# Nanobody mutations against bacterial shikimate kinase

Target, shikimate kinase: MNTVFITGFMGSGKTTVGRILSHLTGDVFVDLDEEIVRRSGMAIAQIFAMHGEEYFRQMESAILMELASKGGILALGGGAVIDAGSRKLIMKSGTVVYLRASAATLIGRLRDGSASRPLLASAVLDDFVPTMLRERSAVYEDAHLIIDTDSLTPRQVADLVINKMGRSIR

Starting nanobody, numbered sequentially along the chain: QVQLQESGGGLVQAGGSLRLSCAASGSNGIIYADGWYRQAPGKQREFVAISYLRNIAYAGSVKGRFTISRDNAKNTVYLQMNSLEPEDTAVYYCNVTIRRRSYWGQGTQVTVSA

Co-folded model of the target and the binder:
Amino acid sequence: MNTVFITGFMGSGKTTVGRILSHLTGDVFVDLDEEIVRRSGMAIAQIFAMHGEEYFRQMESAILMELASKGGILALGGGAVIDAGSRKLIMKSGTVVYLRASAATLIGRLRDGSASRPLLASAVLDDFVPTMLRERSAVYEDAHLIIDTDSLTPRQVADLVINKMGRSIR
Amino acid sequence: QVQLQESGGGLVQAGGSLRLSCAASGSNGIIYADGWYRQAPGKQREFVAISYLRNIAYAGSVKGRFTISRDNAKNTVYLQMNSLEPEDTAVYYCNVTIRRRSYWGQGTQVTVSA
């Protein structure tokens, strides 16, 4: 099986689903944001604060290029697919799976605060999330599989991904 | 105690430009999120731009004309406003998140004349 790329906005459950897929398939799982943190020794927020967005994107793209052909399961940060070169790379290197969720679902998950992210005021999230989804929907939907996750548990999402990939490969 | 000071507002003719600044003092923490909101007389406060980590959202009415940015060395957030229209007239407020707490500025008036 070629590399499985998991995309989606922050709060979409990419890491959770990726880990379950890894368990079910025996493939290695890598979260690209976690790998960036591991290699840099810095939290994502620190990288942005100290080095800026351009530095982060170059690092992100370089690591993605390295990992794209190695197989396994790779969860991408929500902004990784904005870069057209990165989109082209993943579309030809394996199966791109977009975990789609409504703004309401994403806002609810981001409010939980369990992701170690700063707690934004509810009104800020209510403006931010729908705006970002509208801007990014076409880019995210350029994927081999789109899974609507609002009504599904992470295990149900993983099972559906496996099912759809099996039929697609055949 | 974190305090925010907005500056850069004022009166400008339609088609002109302004740069708003919002300087944070009283903290050595990293700004995780920042944004600009505005409130015109008789209207509800609306968002203008929100930056959260590596994502930036603009209100549809300002996209392409306004740019949010941040200088972490100076703990300052900026809003570059170009091609200003009379409809942009409002009090502009900055918002920042530092160490899991959100802070608001006092507001700065922007007036765009025809």
């Amino acid at each position: 099986m070629n590399t499985v790329f998991i995309t989606g906005f922050m709060g979409s459950g990419k890491t959770t689903v990726g880990r379950i897929l890894s368990h079910l398939t025996g493939d290695v799982f890598v979260d690209l944001d976690e790998e960036i943190v591991r290699r840099s020794g810095m939290a994502i927020a620190q990288i942005f604060a100290m080095h800026g967005e351009e530095y982060f994107r170059q690092m992100e793209s370089a690591i993605l290029m390295e990992l794209a052909s190695k197989g396994g399961i790779l969860a991408l940060g929500g902004g990784a697919v904005i870069d057209a070169g990165s989109r082209k790379l993943i579309m030809k290197s394996g199966t791109v799976v977009y975990l789609r969720a409504s703004a309401a679902t994403l806002i609810g998950r981001l409010r939980d605060g369990s992701a170690s992210r700063p707690l934004l005021a509810s009104a800020v999230l209510d403006d931010f999330v729908p705006t970002m989804l509208r801007e990014r929907s076409a880019v995210y939907e350029d994927a081999h599989l789109i899974i609507d996750t609002d009504s599904l548990t992470p295990r149900q999402v993983a099972d559906l991904v496996i099912n759809k990939m099996g039929r697609s490969i055949r | 105690q974190v305090q925010l000071q907005e500056s850069g507002g004022g009166l400008v003719q339609a088609g002109g430009s302004l740069r708003l600044s919002c300087a944070a003092s009283g903290s050595n923490g990293i700004i995780y999120a920042d944004g600009w909101y505005r409130q015109a007389p008789g209207k509800q406060r609306e968002f203008v731009a929100i930056s959260y980590l590596r994502n930036i959202a603009y209100a549809g009415s300002v996209k392409g004309r306004f740019t949010i940015s941040r200088d972490n060395a100076k703990n300052t957030v900026y809003l570059q406003m170009n091609s200003l229209e009379p409809e942009d007239t409002a009090v502009y407020y900055c918002n920042v998140t530092i160490r899991r707490r959100s802070y608001w500025g006092q507001g700065t008036q922007v007036t765009v004349s025809a």

All structures and binding outcomes here are computed predictions, and none has been measured.

## CDR2 and neighboring CDR1

Round 1 pairs I50W with I56F in CDR2. I50 rests against target V124 and F128, while I56 grazes target M132 and E135. Should we expect a boost in binding?

Prediction: No, expect a steep decline. The variant finds no reliable pose and is dropped. Tryptophan may crowd an already filled space, but the two mutations cannot be separated here.

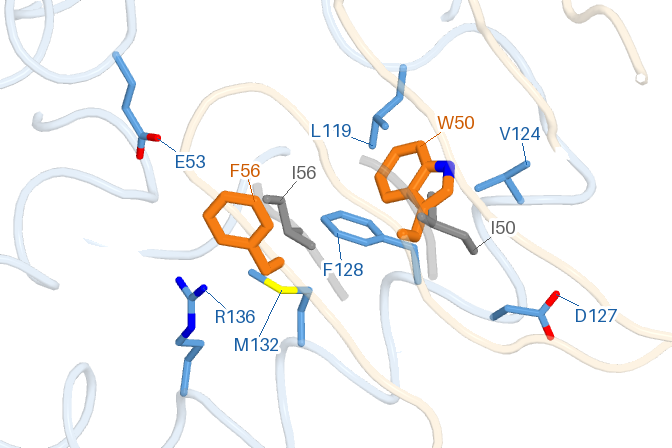
I50W and I56F near target V124, F128 and M132, with old side chains gray, new ones orange and target residues blue. These views use one predicted model apiece and draw its polar contacts as dashes; the description keeps to bonds found in a majority of the models.

Round 2 combines Y52A and N55T in CDR2. Y52 contacts target M10, L120 and F128; N55 contacts target F128 and M132 and hydrogen-bonds to R136. Is this variant predicted to be the better binder?

Prediction: No, it is worse. A52 only brushes target L120 and F128, while T55 keeps the hydrogen bond but loses M132. Binder L53 picks up Y52's partners, apparently without compensating. Either mutation could be responsible.

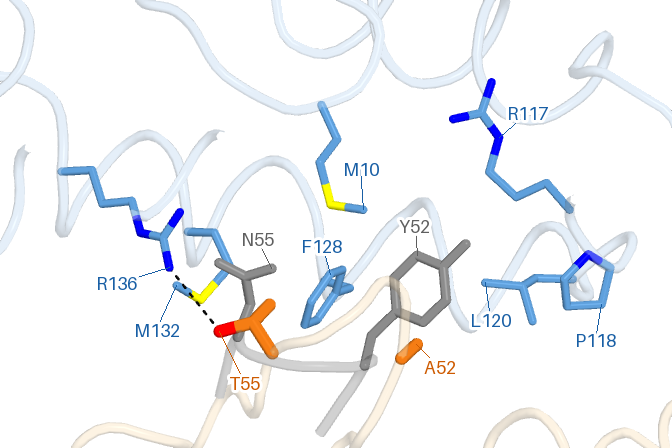
Y52A and N55T with target M10, L120, F128, M132 and R136.

Round 3 makes I30P and A33L in CDR1. I30 skims target Q46 and A49, and A33 skims target L120. Is binding preserved?

Prediction: Yes, essentially preserved. P30 has no lasting contact, L33 reaches target V124, and binder Y37 and I50 engage target D127. Gains and losses may cancel, and the starting design remains the running best.

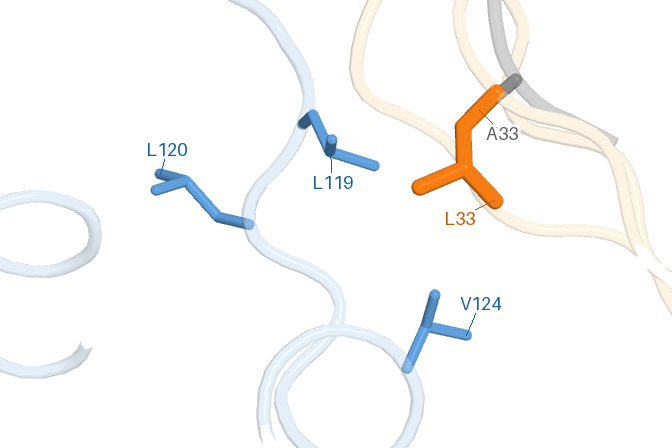
A33L with target L119, L120 and V124.

Round 4 tries R54Y in CDR2. R54 forms a salt bridge with target D33 and lies against F48, F56 and the like-charged R57, with a backbone hydrogen bond to R57. Would the variant outcompete the running best?

Prediction: Plausibly not; they look evenly matched, and R54 stays. Tyrosine keeps the packing and backbone bond, hydrogen-bonds to target D33 and adds I44. A large side chain with a polar tip seems to serve without a charge.

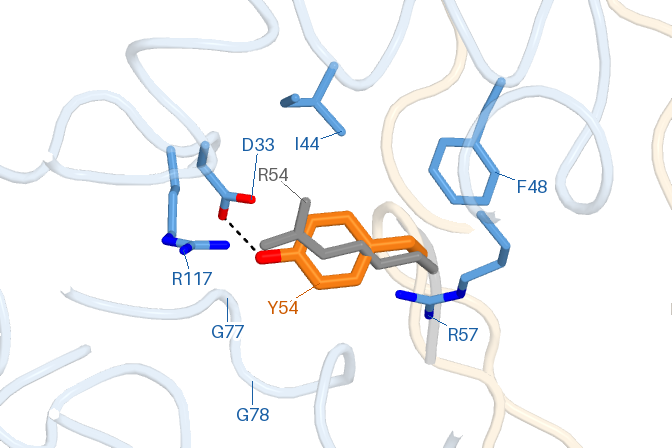
R54Y with target D33, I44, F48 and R57.

Round 5 tries N55D in CDR2, where N55 sits against target F128 and M132 and hydrogen-bonds to R136. Which way, if any, does binding move?

Prediction: Upward; binding improves, and N55D joins the running best. Aspartate keeps the packing and forms a salt bridge with target R136. The likely benefit is a complementary charge with almost no change in shape.

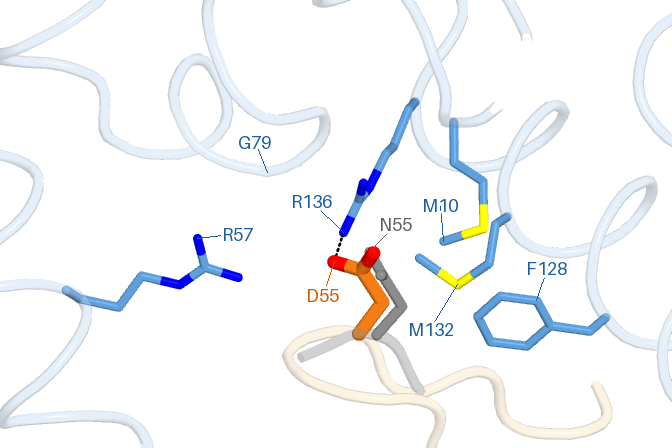
N55D with target F128, M132 and R136.

Round 6 pairs I56F with A57Y in CDR2. I56 grazes target M132 and E135, while A57 nestles against target F128, T131 and M132. Should we expect a boost?

Prediction: No, expect a large decline. No trustworthy pose emerges, and both are discarded. Tyrosine may not fit the alanine's space, although I56F, shared with round 1, is also a suspect.

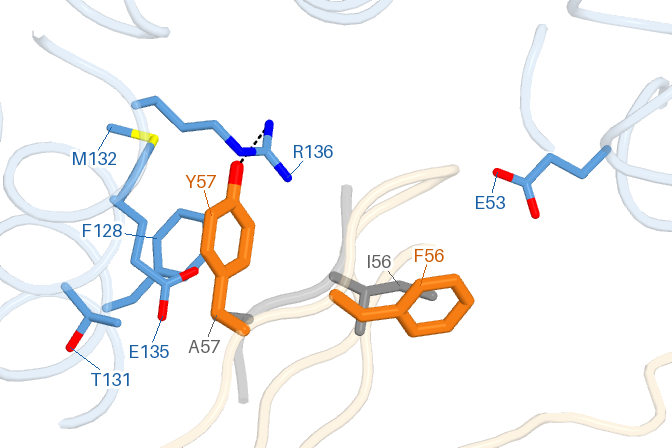
I56F and A57Y with target F128, T131, M132 and E135.

## CDR3 and CDR1

Round 7 tries S102F in CDR3, where serine just reaches target A121. Is this predicted to be the better binder?

Prediction: No, it is comparable and is not kept. The ring settles against target L120 and A121, but extra nonpolar contact here seems to add little.

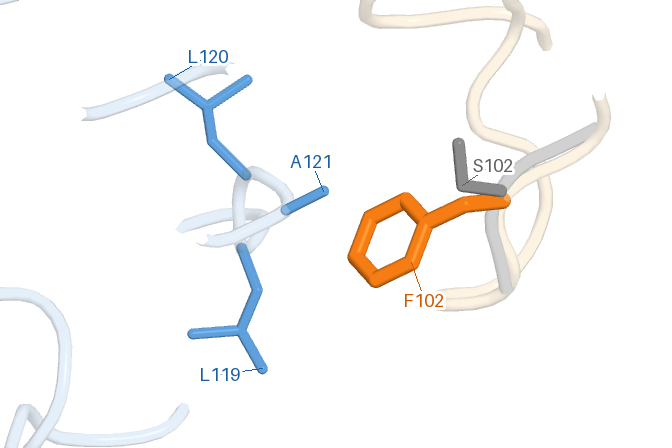
S102F with target L119, L120 and A121.

Round 8 tries R100Q in CDR3, where arginine lightly touches target A115 and L119. Is binding preserved?

Prediction: Yes, essentially preserved, and R100 stays. Glutamine only brushes target L119, suggesting that the charge contributes little.

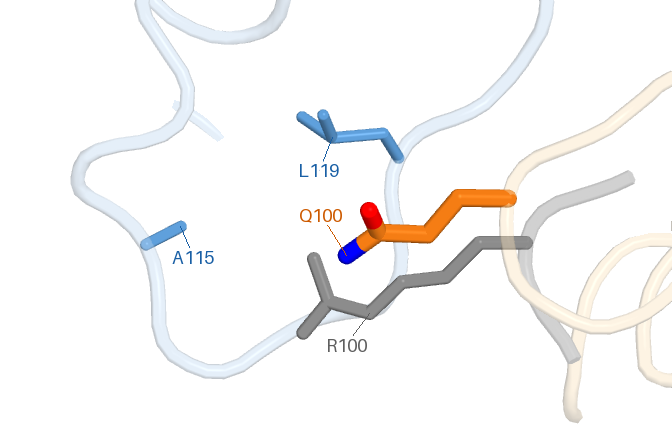
R100Q with target A115 and L119.

Round 9 tries Y32E in CDR1, where the ring leans on target A45 and P118. Would this outcompete the running best?

Prediction: Plausibly not; they look evenly matched, and Y32 stays. Glutamate makes no persistent contact, so the ring's packing appears dispensable.

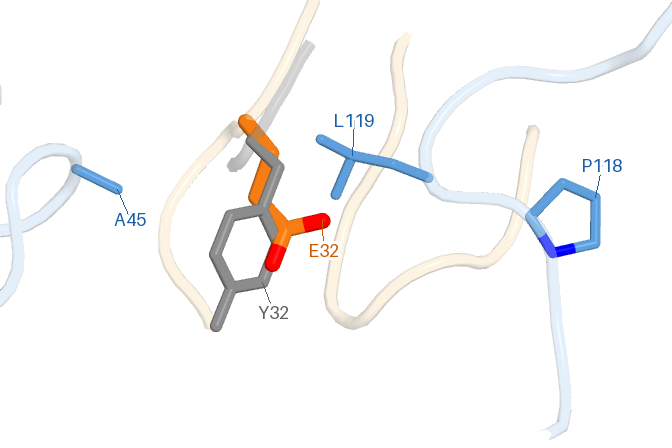
Y32E with target A45, P118 and L119.

Round 10 combines Y32S in CDR1 with S102L in CDR3. Y32 leans on target A45 and P118, and S102 grazes target A121. Which way, if any, does binding move?

Prediction: Upward; binding improves, and both enter the running best. S32 hydrogen-bonds to the backbone of target L119, L102 contacts target A121 and V124, and binder Y37 packs against and hydrogen-bonds to target D127. A small polar residue may let the target loop sit closer, but neither mutation is tested alone.

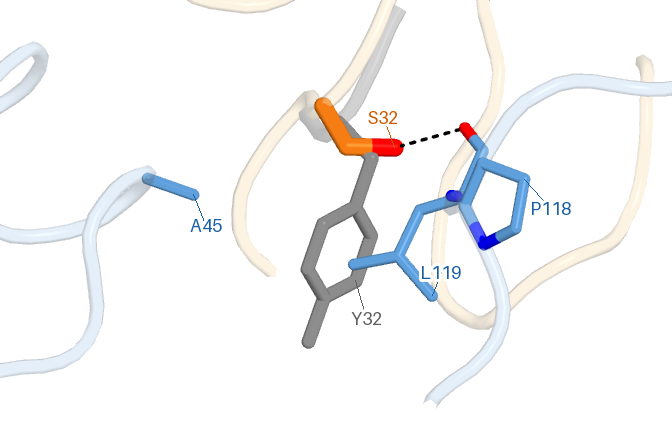
Y32S with target A45, P118 and L119.

## CDR2, positions 54 to 58

Round 11 tries R54V. R54 now lies against target F48 and F56, near the like-charged R57. Should we expect a boost?

Prediction: No, expect a severe decline. The variant cannot be placed with confidence, and R54 stays. Since tyrosine was tolerated, valine probably lacks the reach or the polar tip this site needs.

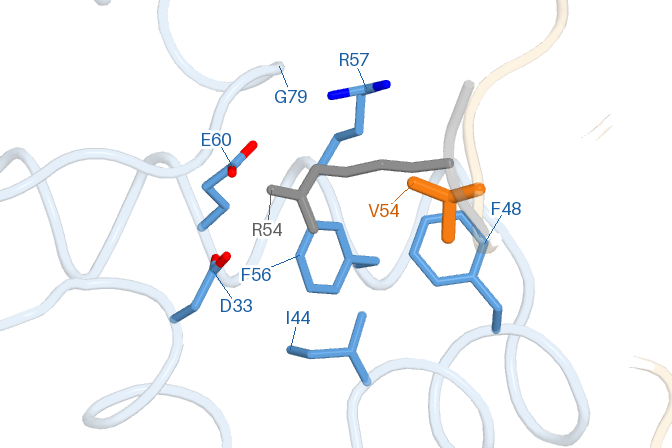
R54V, overlaid on the earlier design's pose, with target D33, F48, F56, R57 and E60.

Round 12 tries A57I alone, where alanine fits against target F128, T131 and M132. Is this predicted to be the better binder?

Prediction: No, it is worse, and A57 stays. Isoleucine touches the same residues, so its bulk may simply hold the surfaces apart. That would also fit A57Y in round 6.

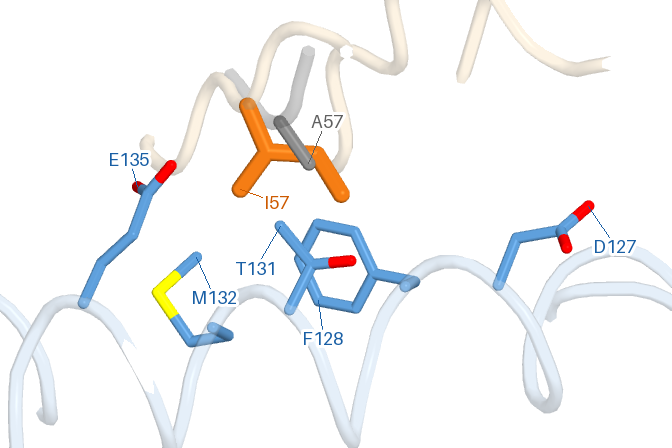
A57I with target F128, T131 and M132.

Round 13 tries Y58H, where tyrosine makes only glancing contact with target T131 and E135. Is binding preserved?

Prediction: No, it is reduced, and Y58 stays. Histidine makes the same faint contacts, so these do not explain the loss.

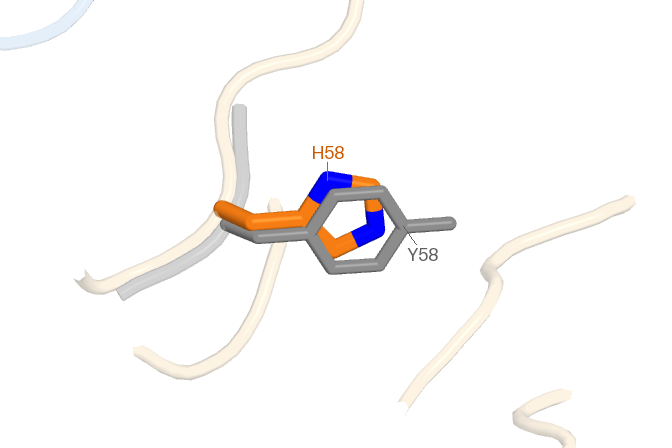
Y58H, with no target residue close enough to draw.

## Across the three loops

Round 14 tries L102T in CDR3, where leucine rests on target A121 and V124. Would this outcompete the running best?

Prediction: Plausibly not; they look evenly matched, and L102 stays. Threonine keeps target A121 and loses V124. This tolerance hints that Y32S mattered more in round 10.

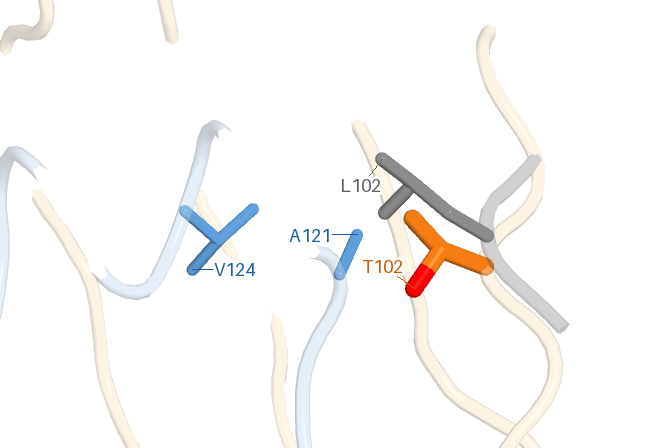
L102T with target A121 and V124.

Round 15 tries R100H in CDR3, where arginine now lies along target R117 and L119. Which way, if any, does binding move?

Prediction: There is no directional change, and R100 stays. Histidine contacts target P118 instead. As with glutamine, the position seems undemanding.

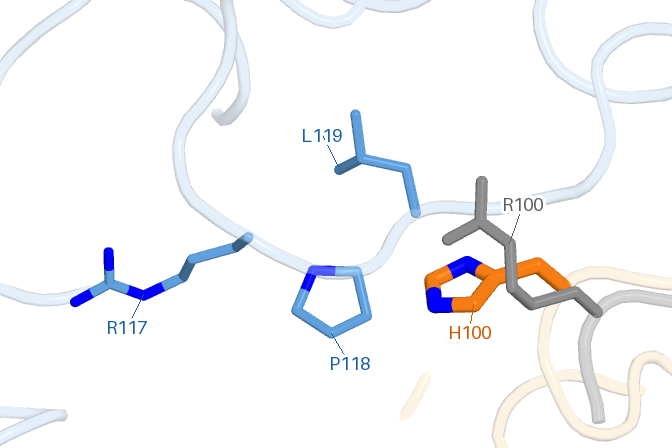
R100H with target R117, P118 and L119.

Round 16 tries D34R in CDR1, where aspartate has no consistent contact with the target. Should we expect a boost?

Prediction: Yes, a boost is likely, and D34R joins the running best. R34 makes no consistent contact either. Binder T97 now meets target L120 and A121, binder R100 sits near the like-charged target R117, and binder N72 leaves target A49. The effect is presumably indirect, perhaps through loop shape or overall charge.

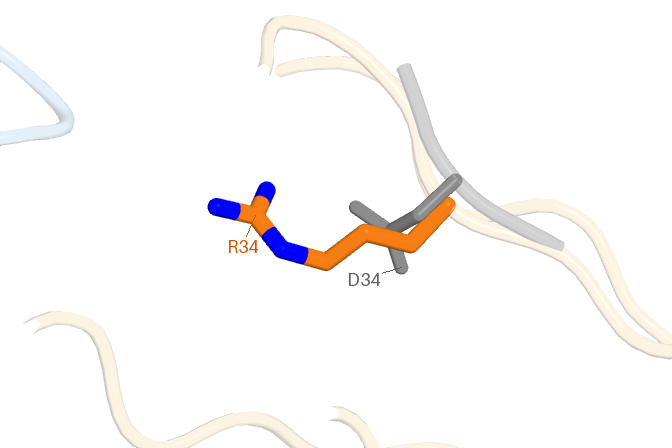
D34R, with no target residue close enough to draw.

Round 17 tries I56F alone in CDR2, where isoleucine grazes target M132 and E135. Is this predicted to be the better binder?

Prediction: No, it is comparable, and I56 stays. Phenylalanine only skims the same residues and target E53. This points toward I50W and A57Y as the trouble in rounds 1 and 6, although the background has since changed.

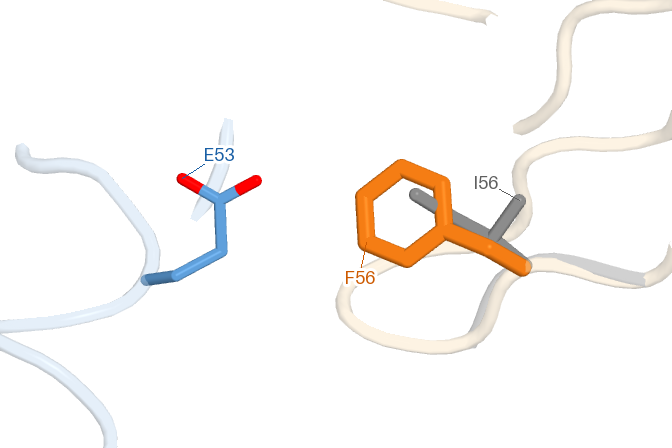
I56F with target E53.

## What the target wants

The overall best comes from round 16 and carries Y32S, D34R, N55D and S102L. Its interface is modelled with confidence, and it is predicted to bind far better than the starting design.

Its sequence: QVQLQESGGGLVQAGGSLRLSCAASGSNGIISARGWYRQAPGKQREFVAISYLRDIAYAGSVKGRFTISRDNAKNTVYLQMNSLEPEDTAVYYCNVTIRRRLYWGQGTQVTVSA

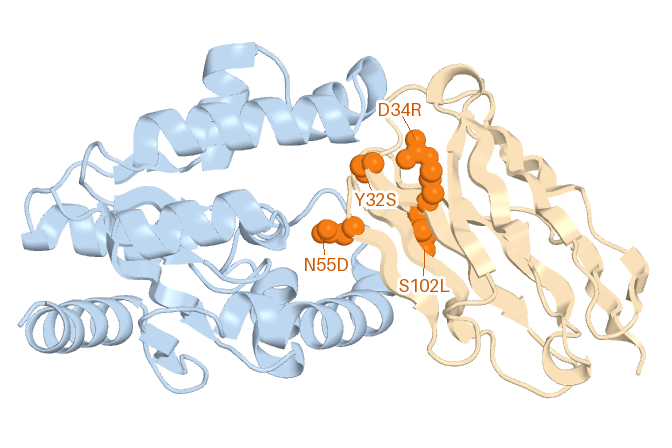
The whole final complex, with the target pale blue, the binder pale orange and the changed side chains as orange spheres.

The predictions favor an interface built on CDR2. Binder I50, Y52, D55 and A57 surround target F128, with nonpolar packing at 50 and 52, a small side chain at 57, and an acid at 55 to pair with target R136. Position 54 favors a large side chain with a polar tip: R54 ends up against target F48 and F56, with a salt bridge to E60. In the framework, binder Y37 hydrogen-bonds to target D127, and binder K63 pairs with target E135.

Beside target L119 to A121, the predictions favor serine at binder position 32, adopted together with L102. They also prefer arginine at 34 and tyrosine at 58, for reasons direct contacts do not reveal. Binder positions 56, 100 and 102 tolerate the single mutations tried.

The predictions argue against valine at 54, added bulk at 57 and histidine at 58. With less certainty, they also disfavor tryptophan at 50 and the pairing of Y52A with N55T.